The starting design was a 116-residue nanobody, and it had no convincingly modelled way of sitting on its target, an anti-anti-sigma factor from Ilumatobacter.

Target sequence: MSPLGRIRERGDGTTVVDLDGDADLGALPTLHQLLTRAVDRATNVVLVDLDGLTVLDDAALGLVIGAAAAARRRGVELRLVCTEPRRRERLADTRLDQIVPVDDRTTH

Starting nanobody: QVQLVESGGGLVQPGGRLRLSCAASGFTSSTLVYQWYRQSPGTERELVAAIIPFLDKTDYGDSVKGRFTISRDNAKTTVYLEMNSLKPEDTATYYCSAFVDYGQYWGRGTQVTVSS

The predicted pose of the binder on its target:
Amino acid sequence: MSPLGRIRERGDGTTVVDLDGDADLGALPTLHQLLTRAVDRATNVVLVDLDGLTVLDDAALGLVIGAAAAARRRGVELRLVCTEPRRRERLADTRLDQIVPVDDRTTH
Amino acid sequence: QVQLVESGGGLVQPGGRLRLSCAASGFTSSTLVYQWYRQSPGTERELVAAIIPFLDKTDYGDSVKGRFTISRDNAKTTVYLEMNSLKPEDTATYYCSAFVDYGQYWGRGTQVTVSS
């Protein structure tokens, strides 16, 4: 069974969550735990990279947005990385990109 | 303290309908996802439906699409599962679950039996 993703640290103090595969209803407990660990470890910024995902269900997106709110309460900024145009349009249509900053590349 | 209490289960004939309720306390606008699961003896627990309050979105397991509807009453912090066109295969214990900032919580379940 493939893990849903990995947490890594960049040299600049950024915590990066590289998601991979299907973030669907079956993956919610794993996704929640991964995001919680990343927010807990972060000192300044968490980048959640969506580009490795094949599937991102609305429930999974809800957990990601909730993690951003939890991070903010702890003085940590959570940002999304999303370069796929249709997924970026989905984030814009729901106005989620006005709530959680969305970067268009993963220069990390 | 987060608490989930299910109600509304019972015995119903095939083709009938039921409405399950999940009363949630100890959390409100910070709930990320509410879910309904079900489990029959000798089977794996099955995800039935989910509602994502922040997005006003719902999702359903393939076996119940078109027959079940999940909904929420914001004022009372209650989650519902409307079950229509019930089949014997829907017989199970139904559990309410919620993801909040700090964990996943479960109710104790309510029994639904679909039989002639």

All structures and binding effects here were computed, not measured. Numbering runs sequentially along each chain, not by an antibody scheme. Each mutant was built on and compared with the best design so far, the parent.

## Mutant 1: position 99

We begin in the binder's CDR3, with tryptophan in place of Phe99, whose contacts were unknown. The mutant came out behind in the prediction. It had no reliable pose either, so the structure offered no explanation.

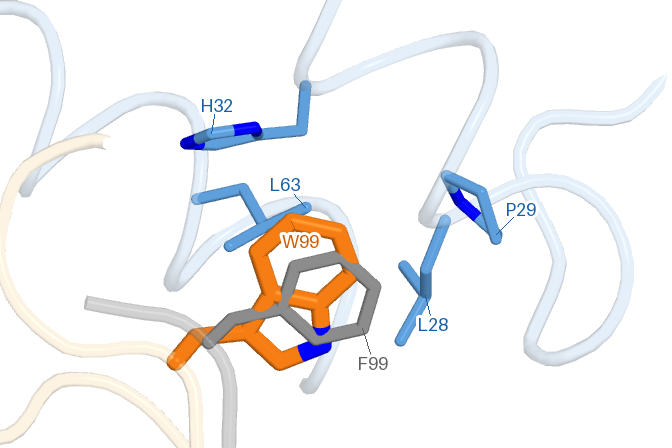
Tryptophan in place of Phe99 near the target's Leu28, His32 and Leu63, with the old side chain gray, the new orange and target residues blue. Only one of the repeated predictions is pictured each time, with dashes for its possible hydrogen bonds; only those that persist from model to model count as bonds in the text.

## Mutant 2: positions 31 and 55

Next came isoleucine in place of Thr31 in CDR1 and serine in place of Leu55 in CDR2, again with no known contacts. Predicted affinity fell. The placement stayed uncertain, and the starting design remained the parent.

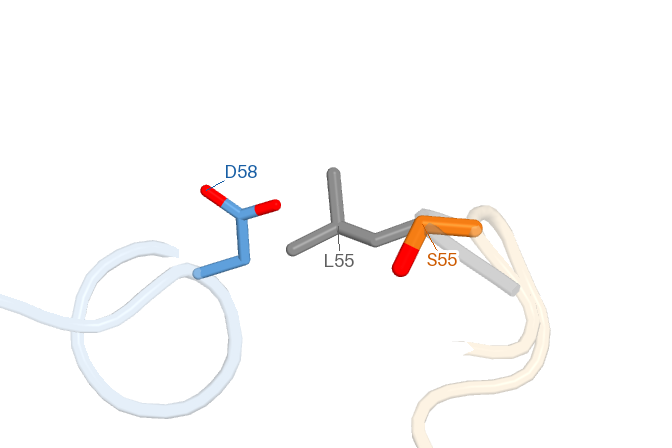
Serine in place of Leu55 near the target's Asp58, with the old binder laid onto the new pose.

## Mutant 3: position 102

Methionine went in place of Tyr102, a CDR3 residue with no established partner. Predicted affinity rose, giving a new parent. A credible pose now appeared, with Met102 against the target's Thr36 and Ala70 and its backbone hydrogen-bonded to His32. A flexible, nonpolar chain probably fitted these helices better than a rigid ring.

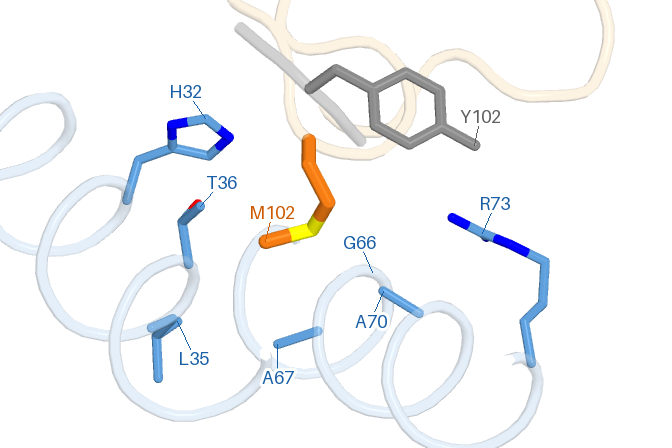
Methionine in place of Tyr102 among the target's His32, Thr36 and Ala70.

## Mutant 4: positions 32 and 54

Here we had asparagine in place of Leu32, which touched the target's Gly66, and leucine in place of Phe54, which lay against its Ile65 and Ile99. The pair came out ahead in the prediction and was kept.

Asn32 made no lasting contact, and Leu54 retained only Ile65. Elsewhere, Met102 gained the target's Leu35 while Leu55 left its Asp58. The mostly thinner contacts did not explain the improvement.

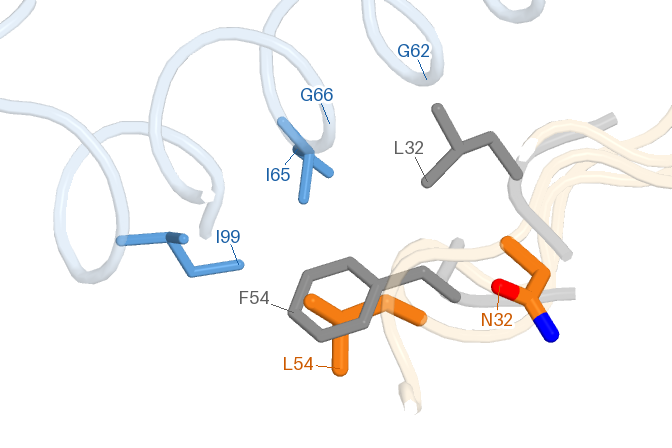
Leucine in place of Phe54 and asparagine in place of Leu32, with the target's Gly62, Ile65, Gly66 and Ile99.

## Mutant 5: positions 52 and 99

Threonine went in place of Ile52, a CDR2 residue resting on the target's Asp58, Ala59 and Gly62, and tyrosine in place of Phe99, which met its His32 and Leu63. Predicted affinity rose, and both were carried forward.

Tyr99 kept the same partners, while Thr52 traded packing for a hydrogen bond to the target's Asp58 backbone. A small hydroxyl may suit that polar spot, though neither mutation was tested alone.

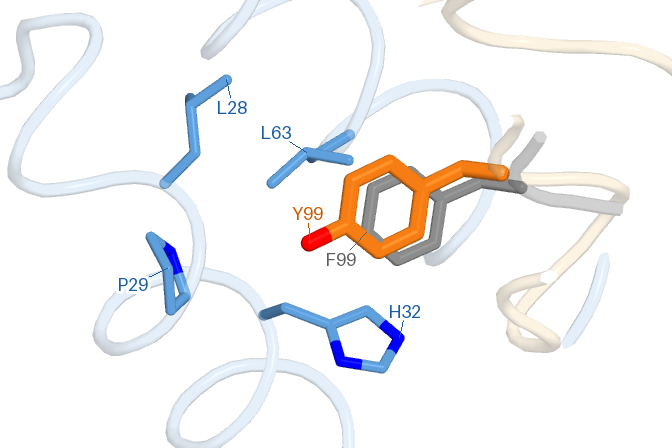
Tyrosine in place of Phe99 beside the target's His32 and Leu63.

## Mutant 6: positions 99 and 102

This mutant had phenylalanine in place of both Tyr99, which touched the target's His32 and Leu63, and Met102, which spanned its Leu35, Thr36, Ala67 and Ala70. It came out behind in the prediction.

Phe99 added the target's Leu28. Phe102 reached Val39 but lost Leu35, Ala67 and the backbone bond to His32, suggesting that the ring could not settle where methionine had.

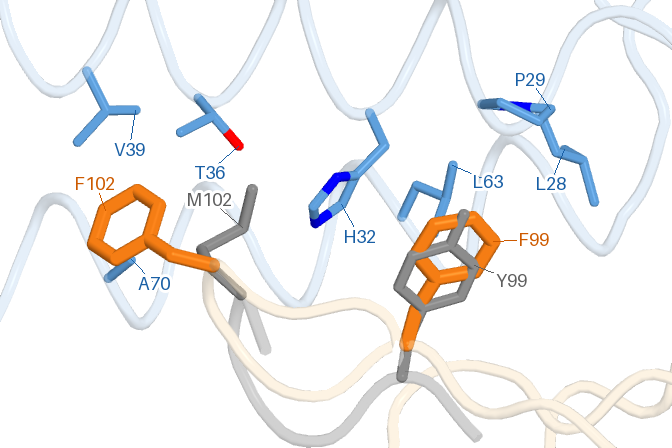
Phenylalanine in place of Met102 and Tyr99, with the target's His32, Thr36, Val39, Leu63 and Ala70.

## Mutant 7: positions 54 and 102

Two original residues returned: phenylalanine in place of Leu54, then touching the target's Ile65 and Ile99, and tyrosine in place of Met102, seated by its Leu35 and Ala67. Predicted affinity fell sharply.

Phe54 added the target's Leu96, but Tyr102 lost Leu35 and Ala67, and the binder's Leu55 and Asp59 each shed a contact. Since methionine alone had outdone tyrosine, position 102 was the likelier cause.

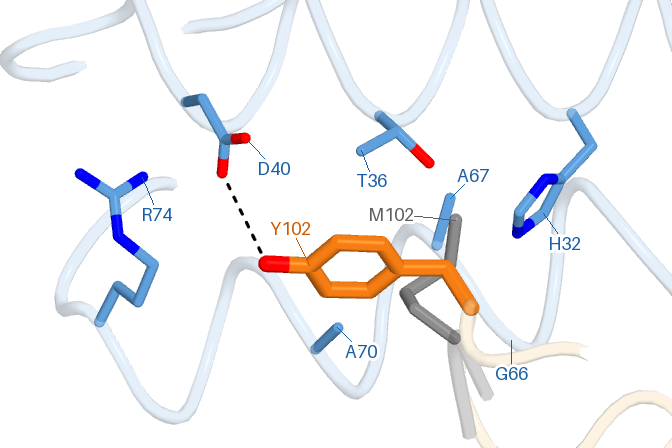
Tyrosine in place of Met102 near the target's His32, Thr36 and Ala70.

## Mutant 8: positions 55 and 59

In CDR2, asparagine went in place of Leu55, which lay on the target's Leu61 and Ile65, and arginine in place of Asp59. That aspartate touched the target's Leu25, sat close to the like charges of Asp57 and Asp58, and hydrogen-bonded to the backbone of Asp58 and Ala59.

The mutant came out far behind in the prediction, with no dependable pose. Losing a hydrophobic anchor, the backbone bonds or both may have outweighed any charge attraction.

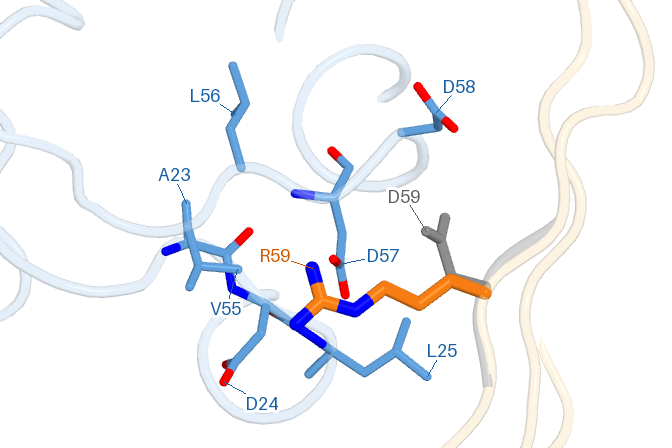
Arginine in place of Asp59 near the target's Leu25, Asp57 and Asp58, with the mutant laid onto the parent's pose.

## Mutant 9: positions 55 and 102

Glycine in place of Leu55 was paired with phenylalanine in place of Met102, the residues covering the target's Leu61 and Ile65 and its patch around Leu35. Predicted affinity dropped steeply, and the placement again became uncertain. Two nonpolar anchors had probably been disturbed at once, so the parent stood.

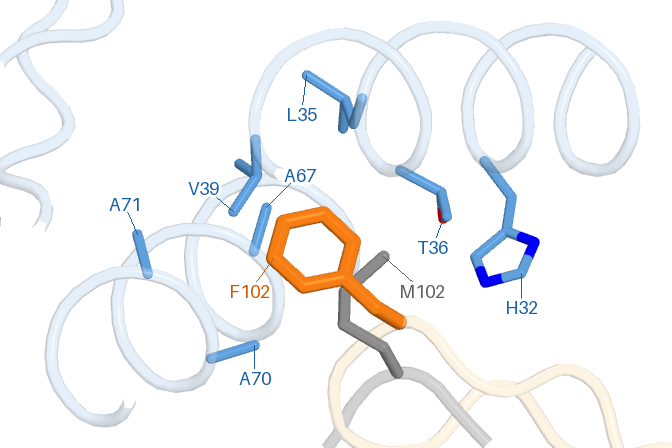
Phenylalanine in place of Met102 near the target's Leu35, Thr36 and Ala70.

## Mutant 10: positions 59 and 103

Now serine went in place of Asp59, beside the target's Asp57 and Asp58, and alanine in place of Gly103, a CDR3 residue without a steady contact. This combination came out ahead in the prediction and became the parent.

Ser59 gave up the backbone bonds but hydrogen-bonded to the target's Asp57. Met102 added packing on the target's His32, and Leu54 lost its Ile99. Relief of charge repulsion may have helped, or Ala103, still not in contact, may have steadied the loop.

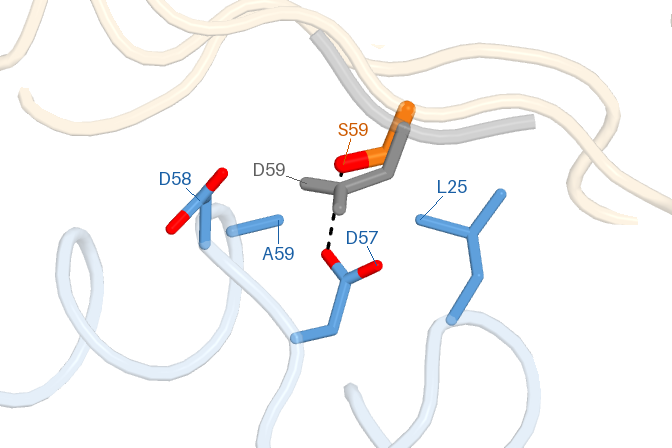
Serine in place of Asp59 beside the target's Leu25, Asp57 and Asp58.

## Mutant 11: positions 59 and 99

We then had glutamine in place of Ser59, which met the target's Leu25 and Asp57, and asparagine in place of Tyr99, which lay on its His32 and Leu63. Predicted affinity fell.

Gln59 kept those partners and restored the backbone bonds, but both Asn99 and Met102 lost their packing on the target's His32. The missing ring seemed the likelier problem.

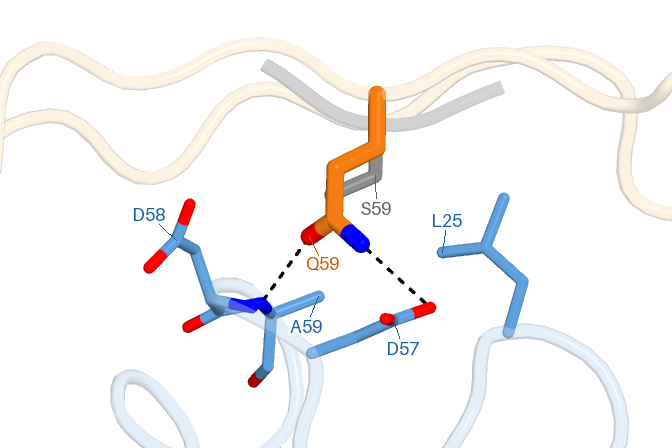
Glutamine in place of Ser59 with the target's Leu25, Asp57, Asp58 and Ala59.

## Mutant 12: positions 54 and 59

Phenylalanine went in place of Leu54, now touching only the target's Ile65, and aspartate in place of Ser59, which was bonded to its Asp57. Predicted affinity rose, and the mutant took over as parent.

Phe54 spread across the target's Ile65, Arg95, Leu96 and Ile99, and Asp59 recovered its backbone bonds despite the neighboring negative charges. Either could have helped. The ring's value may have depended on its surroundings, since it had been replaced in mutant 4 with no net penalty.

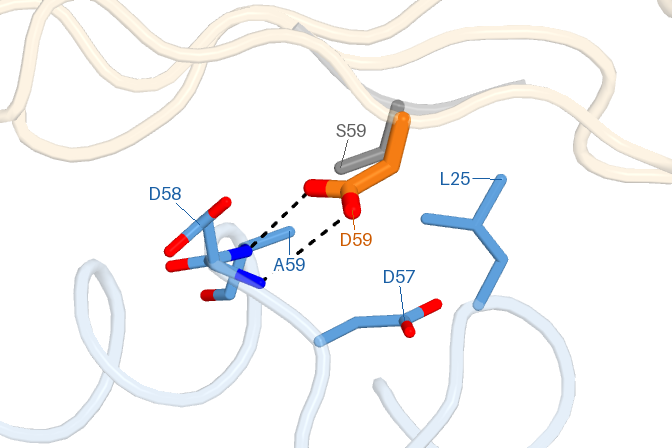
Aspartate in place of Ser59 with the target's Leu25, Asp57, Asp58 and Ala59.

## Mutant 13: position 31

Isoleucine in place of Thr31, which had no steady partner, was now tried alone. It came out ahead in the prediction and was retained. Ile31 made no lasting contact either, and the binder's Val33 lost the target's Ala59, so the contacts left this gain unexplained.

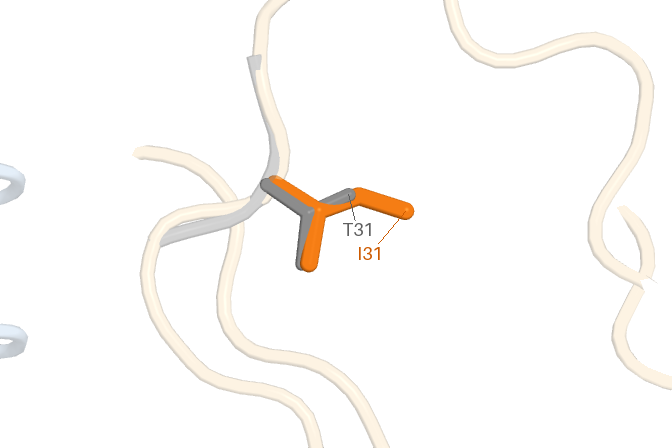
Isoleucine in place of Thr31, with no target residue close enough to draw.

## Mutant 14: positions 32 and 54

Aspartate went in place of Asn32, which grazed the target's Gly62, Ile65 and Gly66, and tyrosine in place of Phe54, on the patch around its Leu96. Predicted affinity was essentially unchanged, and the parent stayed.

Asp32 remained peripheral. Tyr54 lost the target's Leu96 but hydrogen-bonded to its Arg95 backbone, perhaps an even trade.

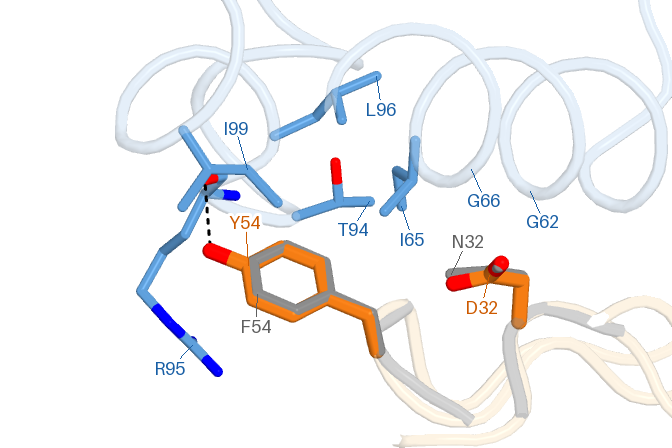
Tyrosine in place of Phe54 and aspartate in place of Asn32, with the target's Gly62, Ile65, Arg95 and Leu96.

## Mutant 15: positions 54 and 101

Tyrosine in place of Phe54, on that same patch, came with serine in place of Asp101, a CDR3 residue salt-bridged to the target's Arg73. The mutant came out level in the prediction and was not adopted.

Tyr54 behaved as before. Ser101 hydrogen-bonded to the target's Arg73 and Gly66 backbone, which may have compensated for the salt bridge.

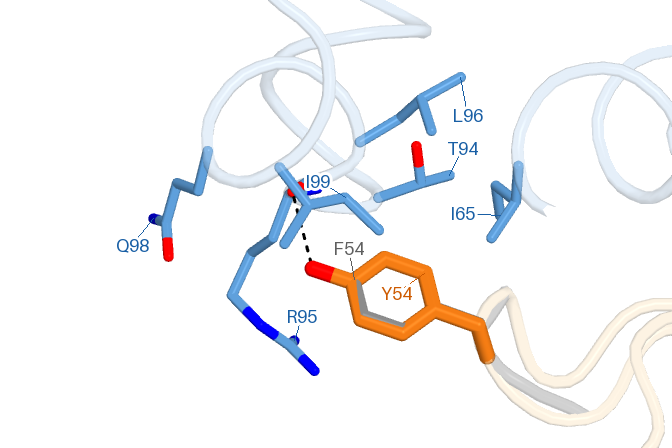
Tyrosine in place of Phe54 among the target's Ile65, Arg95, Leu96 and Ile99.

## Mutant 16: positions 35 and 59

Phenylalanine went in place of Gln35, a CDR1 residue brushing the target's Leu28, and lysine in place of Asp59, bonded to the backbone of its Asp58 and Ala59. The pair came out behind in the prediction.

Phe35 packed on the target's Leu28, and Lys59 formed a salt bridge with its Asp57. However, the backbone bonds from binder positions 52 and 59 disappeared, as did the contact of framework Leu47 with Leu28. The new interactions apparently did not repay those losses.

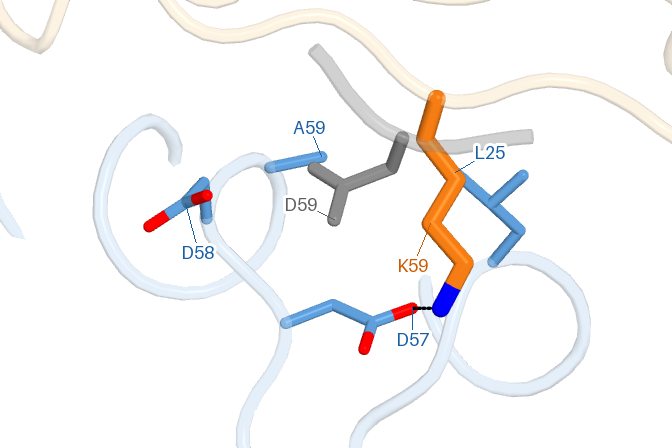
Lysine in place of Asp59 beside the target's Leu25, Asp57 and Asp58.

## Mutant 17: positions 33 and 99

Glycine went in place of Val33, a CDR1 residue resting on the target's Gly62, and asparagine in place of Tyr99, against its His32 and Leu63. Predicted affinity fell.

Gly33 lost contact, and Asn99 only skimmed its partners. Both smaller residues probably left gaps that a new bond from Asn32 to the target's Gly62 backbone could not offset.

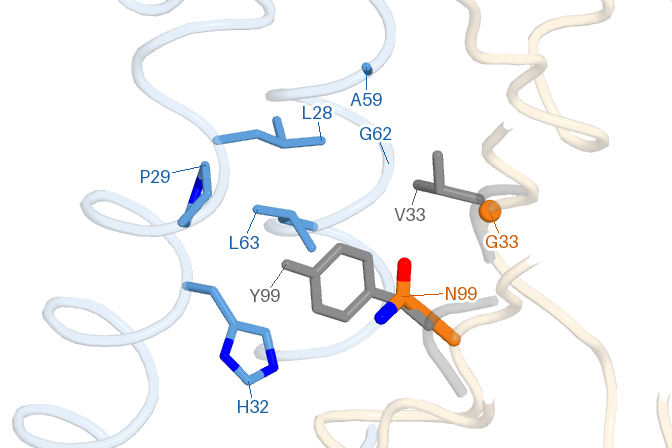
Asparagine in place of Tyr99 and glycine in place of Val33, with the target's His32, Gly62 and Leu63.

## What the target wants

The best design was mutant 13, far ahead of the start in predicted affinity and with a confidently modelled interface. Its mutations were Ile31, Asn32, Thr52, Tyr99, Met102 and Ala103.

Final nanobody: QVQLVESGGGLVQPGGRLRLSCAASGFTSSINVYQWYRQSPGTERELVAAITPFLDKTDYGDSVKGRFTISRDNAKTTVYLEMNSLKPEDTATYYCSAYVDMAQYWGRGTQVTVSS

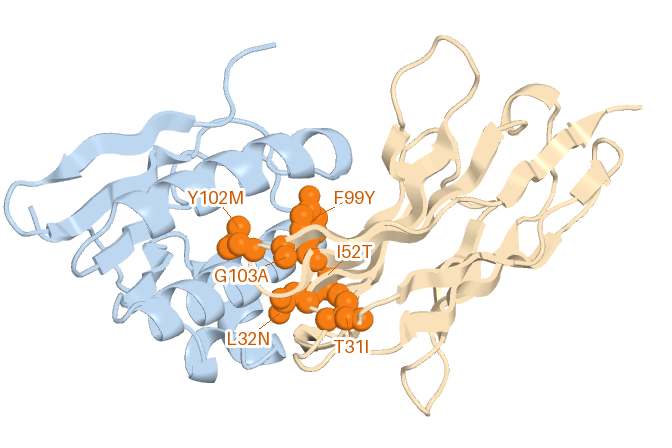
The final complex, with the target pale blue, the binder pale orange and the side chains that differ from the start as orange spheres.

The predictions favored nonpolar cover for the target's helices. That meant flexible methionine at binder position 102 against the target's Leu35, Thr36, Ala67 and Ala70, tyrosine at 99 on its His32 and Leu63, phenylalanine or tyrosine at 54 by its Ile65 and Ile99, and leucine at 55 on its Leu61. The binder's Val33 and Leu47 completed the packing, and Ile31 helped without steady contact.

At the target's acidic Asp57 and Asp58, they favored short hydrogen-bonding side chains: threonine at binder position 52 and aspartate or serine at 59. Aspartate or serine also served at 101, facing the target's Arg73.

The changes to avoid, mostly judged from paired mutations, were rings at binder position 102, small or polar residues at 55, asparagine or tryptophan at 99, glycine at 33, and long positive side chains at 59, however inviting the opposite charge looked.